# Shaping a minibinder against the helices of FlgN

A lone tryptophan marks one end of a long, mostly helical site on the flagellar export chaperone FlgN from a Bdellovibrionales bacterium. This tutorial follows an 86-residue minibinder as its side chains are replaced against that target. Every structure and change in binding described here is a computational prediction, not an experimental observation.

Target: MSNASTESSASVQLMKHSEELCRQLQECLRDERRALIEFRMEDMLQNNIRKQSLLGELLSTKKQLEAQLQVRFGTDTLRAVAESLVSAEKETWLEAVESWQREWEATRERCKLNQKFIQHSLKNLNLFAENFRRLLGVHSVYSKQGKEVDIQTEGAVLKAEY

Starting binder: SIEEIAEELKKLFKENKDSPEKQLEVVSFVIGLAFYGPDEWLDVLGDLAEDLYDEVKDEDMEEVKDNLILLAAYITPKKLTVLMDN

The predicted pose of the binder on its target:
């Protein structure tokens, strides 16, 4: 009985768990967008709790897989693991990676879309530019080097007013 | 440090509990930090958003609460994007 075969089966299960978490995140992100469009803020609040839980599980699963395989988590590195597997396990592993990759990319795309929608909603709901400038009354005393990060944040707000 | 900034913002928020407008100004500043600050701040800013919400969750301050709910909702996908891009 090979240690590589036993670890490959457990690693496939971790990969499938990560894929399932991605599907649950996509569902959660769709629910979030629906709640945002309909301005159902209690649904947004409950959904935030679920997202944070799924983020924690995804991070934990990523760390477990990295530890078990002794590789950094990533599509290319996960595919490369196949070269250390026997032929019968290689196809199963690569199919798991391909299925996982599709859900990972879909989840990443939904995250970016929701991030943009929520950012837009926040900009529309508040007096961001005026309030930000007033709270950063130190704008006139900033040095160029030490405060470029803060000025970059202010600059984005001021761009919206220009 | 961002931890020191977060503590000052929390203090300012508490000191202005009789002014929804000033509390909203504090929230707007935290939103700006979350939008344009480095990714390393996101954990602290997320904790701050939760702390500020807890201060007002039982109050009749819907505009402040709505912005805090949306801020928390924004931070989590941004943290996910960081995780998925790295």
């Amino acid at each position: 009985m090979s240690n590589a075969s036993t670890e490959s089966s457990a690693s496939v299960q971790l990969m499938k768990h990560s894929e399932e978490l991605c599907r649950q995140l996509q569902e959660c992100l769709r629910d979030e967008r629906r709640a945002l469009i309909e301005f159902r803020m209690e649904d947004m609040l409950q959904n935030n709790i679920r997202k944070q839980s799924l983020l924690g599980e995804l991070l934990s699963t990523k760390k477990q897989l990295e530890a078990q395989l002794q590789v950094r988590f990533g599509t290319d590195t996960l595919r490369a693991v196949a070269e250390s597997l026997v032929s019968a396990e290689k196809e199963t592993w690569l199919e798991a990676v391909e299925s996982w990759q599709r859900e990972w990319e879909a989840t990443r795309e939904r995250c970016k879309l929701n991030q943009k929608f929520i950012q837009h909603s926040l900009k529309n709901l508040n007096l961001f530019a005026e309030n930000f400038r007033r709270l950063l009354g130190v704008h006139s005393v900033y040095s160029k080097q030490g405060k470029e990060v803060d000025i970059q944040t202010e600059g984005a707000v001021l761009k919206a007013e220009y | 440090s961002i931890e020191e900034i977060a503590e000052e913002l929390k203090k300012l928020f508490k000191e202005n509990k009789d002014s929804p407008e000033k509390q909203l100004e504090v929230v707007s500043f935290v939103i700006g930090l979350a939008f344009y600050g480095p990714d390393e701040w996101l954990d602290v800013l997320g904790d701050l958003a939760e702390d500020l919400y807890d201060e007002v969750k039982d109050e009749d301050m819907e505009e402040v609460k709505d912005n805090l709910i949306l801020l928390a909702a924004y931070i989590t996908p941004k943290k996910l994007t960081v995780l998925m891009d790295n």

The binder's helix 4 runs along the site, from the target's Met41 to its Trp104. Helix 2 lies beside the target's Leu122 and Phe132, and helix 3 reaches its Leu45 and Gln52. Each step modifies the reference, meaning the best design so far, and is judged against it. Replacements carry forward only when they improve on it.

## The middle of helix 4

Step 1. The binder's Ala73 makes a backbone hydrogen bond to the target's Lys51. What does the bulkier A73V do?

Result: It is predicted to be harmful. Valine keeps the bond and meets the target's Glu32, Met44 and Asn48, but the binder shifts, and its Ile69 loses contact with the latter two. The extra bulk probably displaces existing packing.

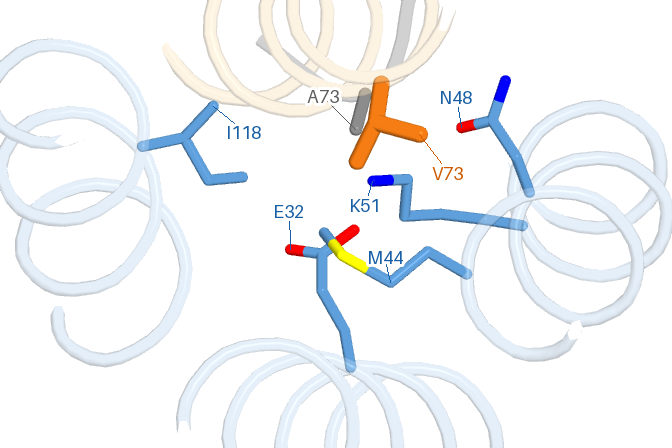
A73V beside the target's Glu32, Met44, Asn48 and Lys51, with the old side chain gray, the new one orange and target residues blue. Here and below, any dashes link polar atoms that lie close in one sampled model; only those that persist from model to model count as bonds in the text.

Step 2. The binder's Tyr74 rests against the target's Gln115, Ile118, Gln119 and Leu122. How does a smaller ring, Y74H, fare?

Result: The modelled interaction gets much weaker. Of those partners, histidine retains only Gln115, suggesting that it is too small and polar to cover this patch.

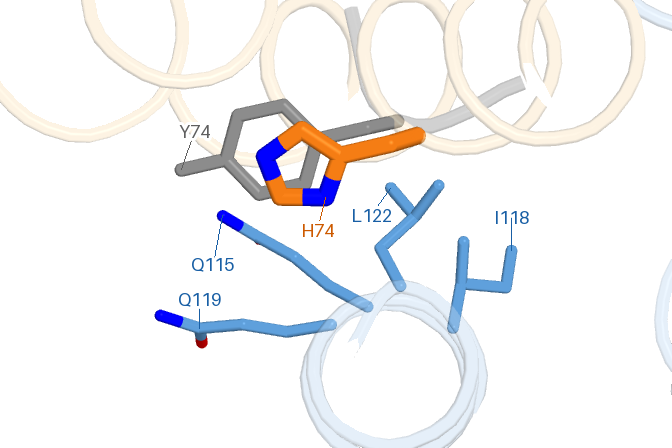
Y74H with the target's Gln115, Ile118, Gln119 and Leu122.

Step 3. The binder's Ile69 touches the target's Met41, Met44 and Leu45 and makes a backbone hydrogen bond to Asn48. What if I69M accompanies Y74I, which removes the ring beside the target's Ile118?

Result: The pair is predicted to be strongly deleterious, and no reliable bound arrangement emerges. Losing the ring may contribute, but the two effects cannot be separated.

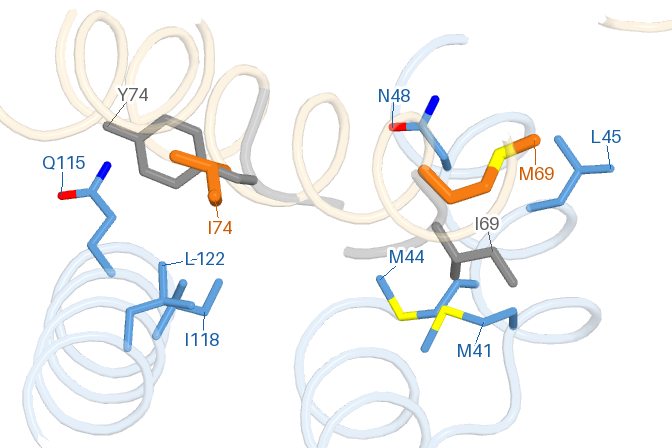
I69M and Y74I with the target's Met41, Met44, Leu45, Ile118 and Leu122.

Step 4. Y74W enlarges that same ring, while Y36M replaces a tyrosine that grazes the target's Lys123 and Ala156. What follows?

Result: The pair is predicted to be neutral and is not kept. Although the binder moves, tryptophan covers the same patch as tyrosine and adds a hydrogen bond to the target's Gln119. The binder's Met36 has no lasting contact. A large aromatic side chain seems to suit position 74.

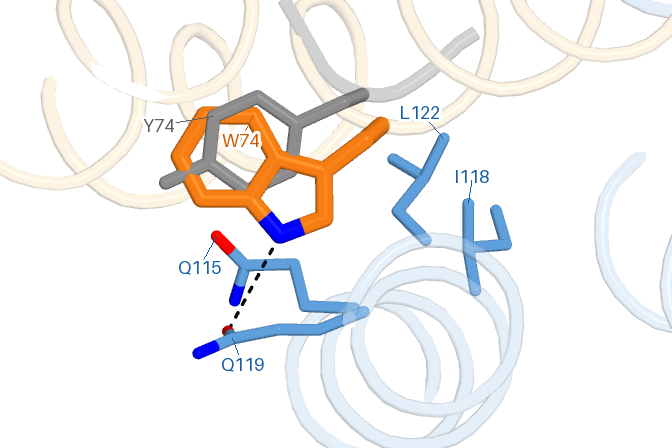
Y74W with the target's Gln115, Ile118, Gln119 and Leu122.

## Helices 2 and 4 side by side

Step 5. The binder's Glu25 has no steady partner on the target, and its Leu71 only brushes the target's Leu122. What happens with E25M and L71G?

Result: Together they are predicted to destabilize the complex severely, leaving the binder's placement uncertain. The old contacts do not explain this. Flexible glycine may loosen helix 4, though neither replacement is tested alone.

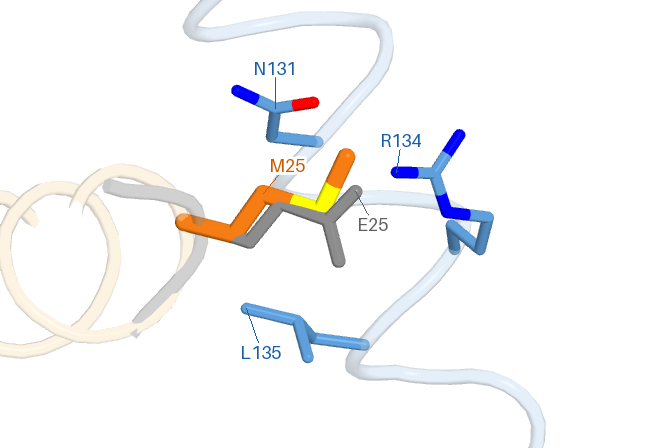
E25M, laid onto the earlier design's pose, near the target's Asn131, Arg134 and Leu135.

Step 6. The binder's Gly32 skims the target's Phe132, and its Lys78 leans on the target's Gln115. How do G32I and K78N compare?

Result: The predicted effect is negative. The new asparagine hydrogen-bonds to the target's Gln115, the isoleucine finds no stable partner, and the binder shifts. Unused bulk or the loss of lysine's packing could be responsible.

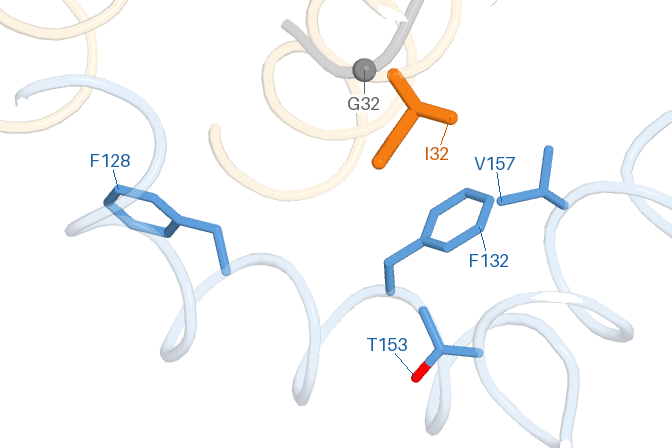
G32I with the target's Phe128, Phe132, Thr153 and Val157.

Step 7. The binder's Ser28 lightly touches the target's Asn126 and Phe128, while its Leu70 sits against the target's Met41 and Leu122. What comes of enlarging both through S28L and L70W?

Result: The modelled interaction gets weaker. Tryptophan keeps the old partners and adds the target's Leu36, Phe39, Met44, Ile118 and Ser121, while the new leucine makes no steady contact. The ring may crowd this hydrophobic pocket, although S28L could share the blame. More contacts need not mean a better fit.

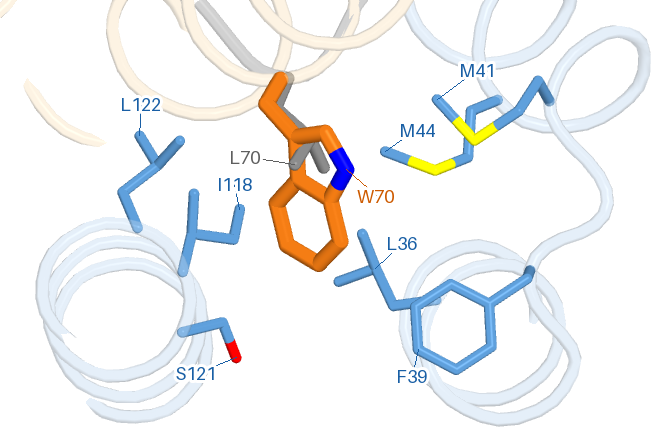
L70W among the target's Leu36, Phe39, Met41, Met44, Ile118 and Leu122.

Step 8. The binder's Ile31 also rests on the target's Leu122. Does moving its branch point, through I31L, matter?

Result: The replacement is predicted to be deleterious. Leucine additionally reaches the target's Leu125 and Ala129, but the binder repositions. Its Phe35 leaves the target's Leu122 and Lys123, and its Tyr74 leaves the target's Ile118. Isoleucine's shape may keep these rings seated.

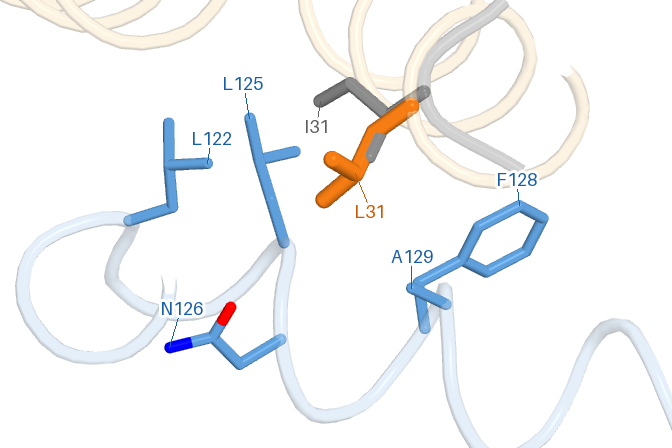
I31L with the target's Leu122, Leu125 and Ala129.

## Along helix 4, from tip to centre

Step 9. The binder's Met84 lies against the target's Trp104, Thr107 and Arg108, with a backbone hydrogen bond to the tryptophan. What does M84E do by placing an acid near that arginine?

Result: It is predicted to destabilize the complex. Glutamate keeps only the packing against tryptophan and forms no salt bridge. The binder shifts, and its Lys78 and Lys79 lose contacts too. This spot appears to prefer a long nonpolar chain, despite the nearby charge.

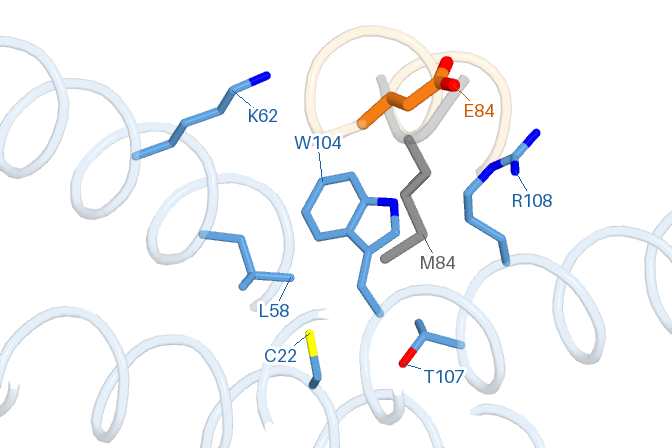
M84E with the target's Trp104, Thr107 and Arg108.

Step 10. Back where the binder's Leu70 meets the target's Met41 and Leu122, what is the effect of L70D?

Result: The predicted effect is strongly negative. Aspartate loses the target's Met41, and the binder's Phe35 and Ile69 also give up some packing. Stripping water from a charge in hydrophobic surroundings is probably costly.

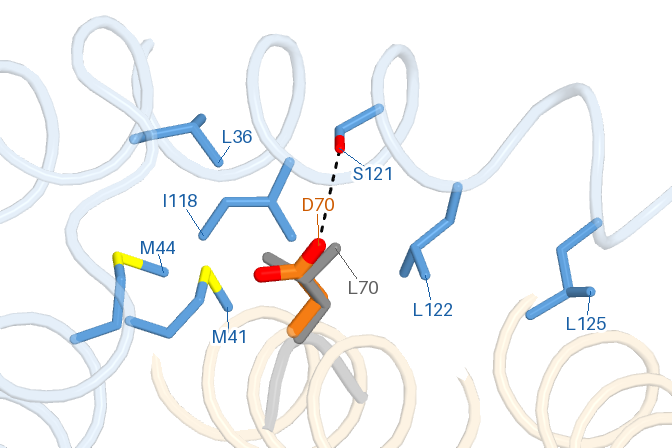
L70D among the target's Met41, Met44, Ile118 and Leu122.

## The periphery and the central contacts

Step 11. The binder's Leu33, in helix 2, makes no lasting contact with the target. What does the polar replacement L33Q do?

Result: It is predicted to be beneficial, and this variant becomes the reference. Glutamine has no steady target partner either. Elsewhere, the target's Asn48 trades its hydrogen bond with the binder's Ile69 for bonds with the binder's Ala72 and Thr76. The benefit may be indirect, as local contacts do not explain it.

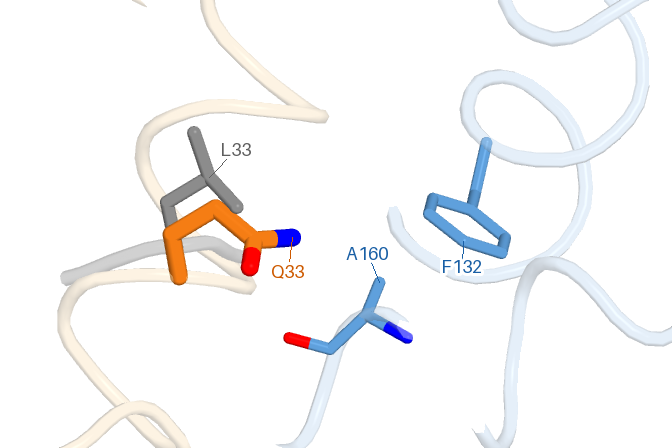
L33Q with the target's Phe132 and Ala160.

Step 12. The binder's Ile31 presses on the target's Leu122, which the binder's Leu71 only grazes. How do I31M and L71Y fare?

Result: The pair is predicted to be very harmful. Methionine adds the target's Asn126, while tyrosine remains in marginal contact. The binder moves, its Phe35 loses the target's Lys123, and the bonding at the target's Asn48 reverts. This fits a preference for isoleucine at position 31, though tyrosine may also interfere.

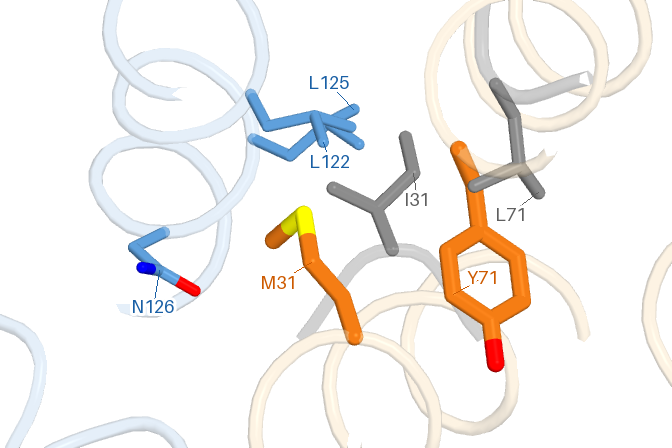
I31M and L71Y with the target's Leu122, Leu125 and Asn126.

Step 13. The binder's Leu12, in helix 1, has no persistent target contact. What does L12I change?

Result: It is predicted to be harmless but brings no gain, so the reference stands. The binder shifts, yet isoleucine still does not engage the target. Similar side chains may be interchangeable here.

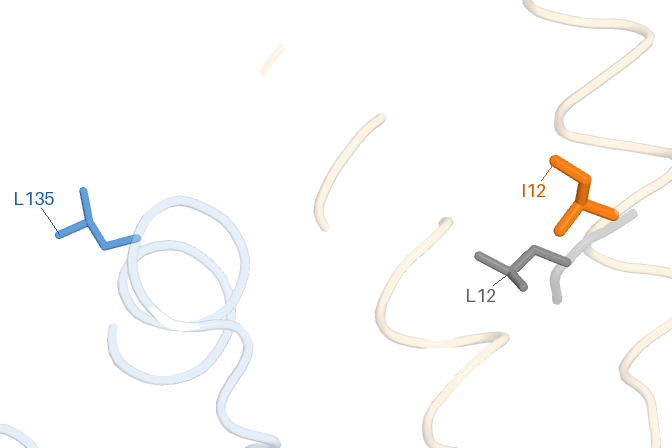
L12I with the target's Leu135.

Step 14. The binder's Tyr53 covers the target's Leu45, and its Leu70 now touches the target's Met41, Ile118 and Leu122. What follows from Y53D with L70G?

Result: The modelled interaction gets far weaker, and the binder cannot be placed with confidence. Both replacements remove hydrophobic surface, and glycine may also weaken helix 4. Their separate shares are unknown.

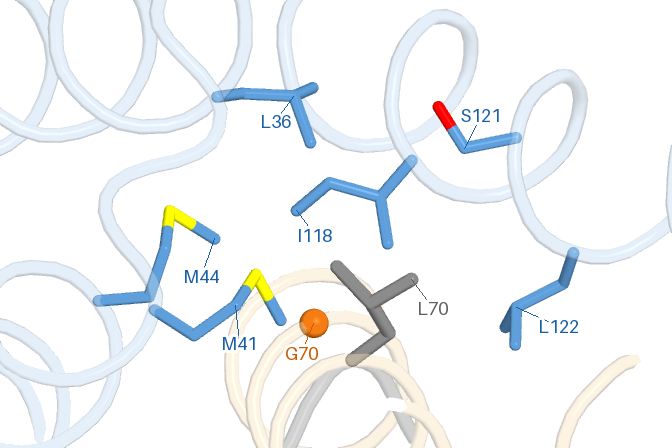
L70G, laid onto the earlier design's pose, with the target's Met41, Ile118 and Leu122.

Step 15. In the reference, the binder's Gly32 has no steady partner, and its Pro77 contacts the target's Cys111. What do G32E and P77N do?

Result: They are predicted to stabilize the complex, and both are kept. The binder's Glu32 forms a salt bridge with the target's Arg133. The binder's Asn77 hydrogen-bonds to the target's own Glu32 and Lys51 while touching its Cys111 and Gln115. As the binder resettles, its Leu80 reaches the target's Lys51 and its Asp85 pairs with the target's Lys112. Better polar matching plausibly explains the gain, but neither replacement can take sole credit.

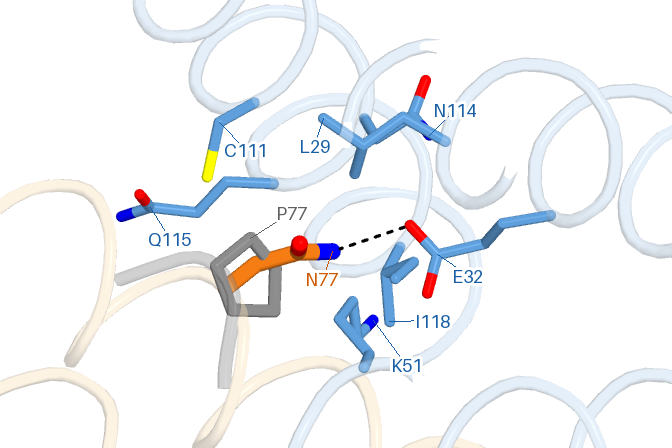
P77N with the target's Glu32, Lys51, Cys111 and Gln115.

## The whole interface

The best design carries L33Q, G32E and P77N, and its modelled interaction is far stronger than that of the starting binder.

Final binder: SIEEIAEELKKLFKENKDSPEKQLEVVSFVIEQAFYGPDEWLDVLGDLAEDLYDEVKDEDMEEVKDNLILLAAYITNKKLTVLMDN

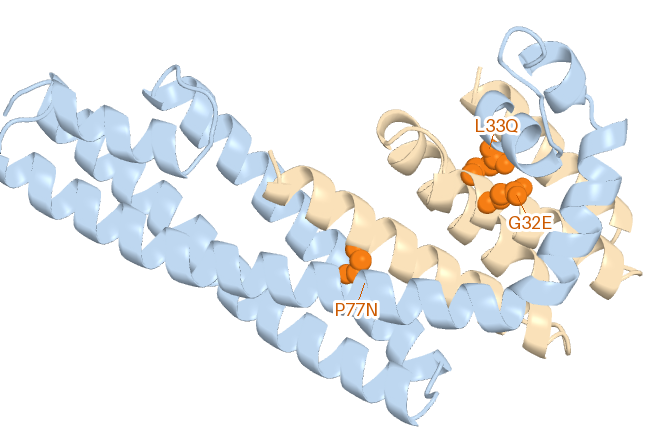
The final complex, with the target pale blue, the binder pale orange and the side chains changed by G32E, L33Q and P77N as orange spheres.

The predictions favor a closely fitted hydrophobic centre. The binder's Leu70 supplies a medium-sized nonpolar chain against the target's Met41, Ile118 and Leu122. Beside it, binder position 74 suits a large aromatic ring, and position 31 suits isoleucine. Alanine is preferred to valine at binder position 73, and methionine to glutamate at position 84, beside the target's Trp104.

Around that centre, the predictions favor polar binder residues: glutamine at 33, and the combination of glutamate at 32, facing the target's Arg133, with asparagine at 77, facing the target's Glu32 and Lys51. They disfavor acids at the hydrophobic anchors, a smaller side chain at 74, and new contacts that displace existing ones. Tryptophan at 70 and glycine at 70 or 71 also look unfavorable, though that evidence comes only from paired replacements.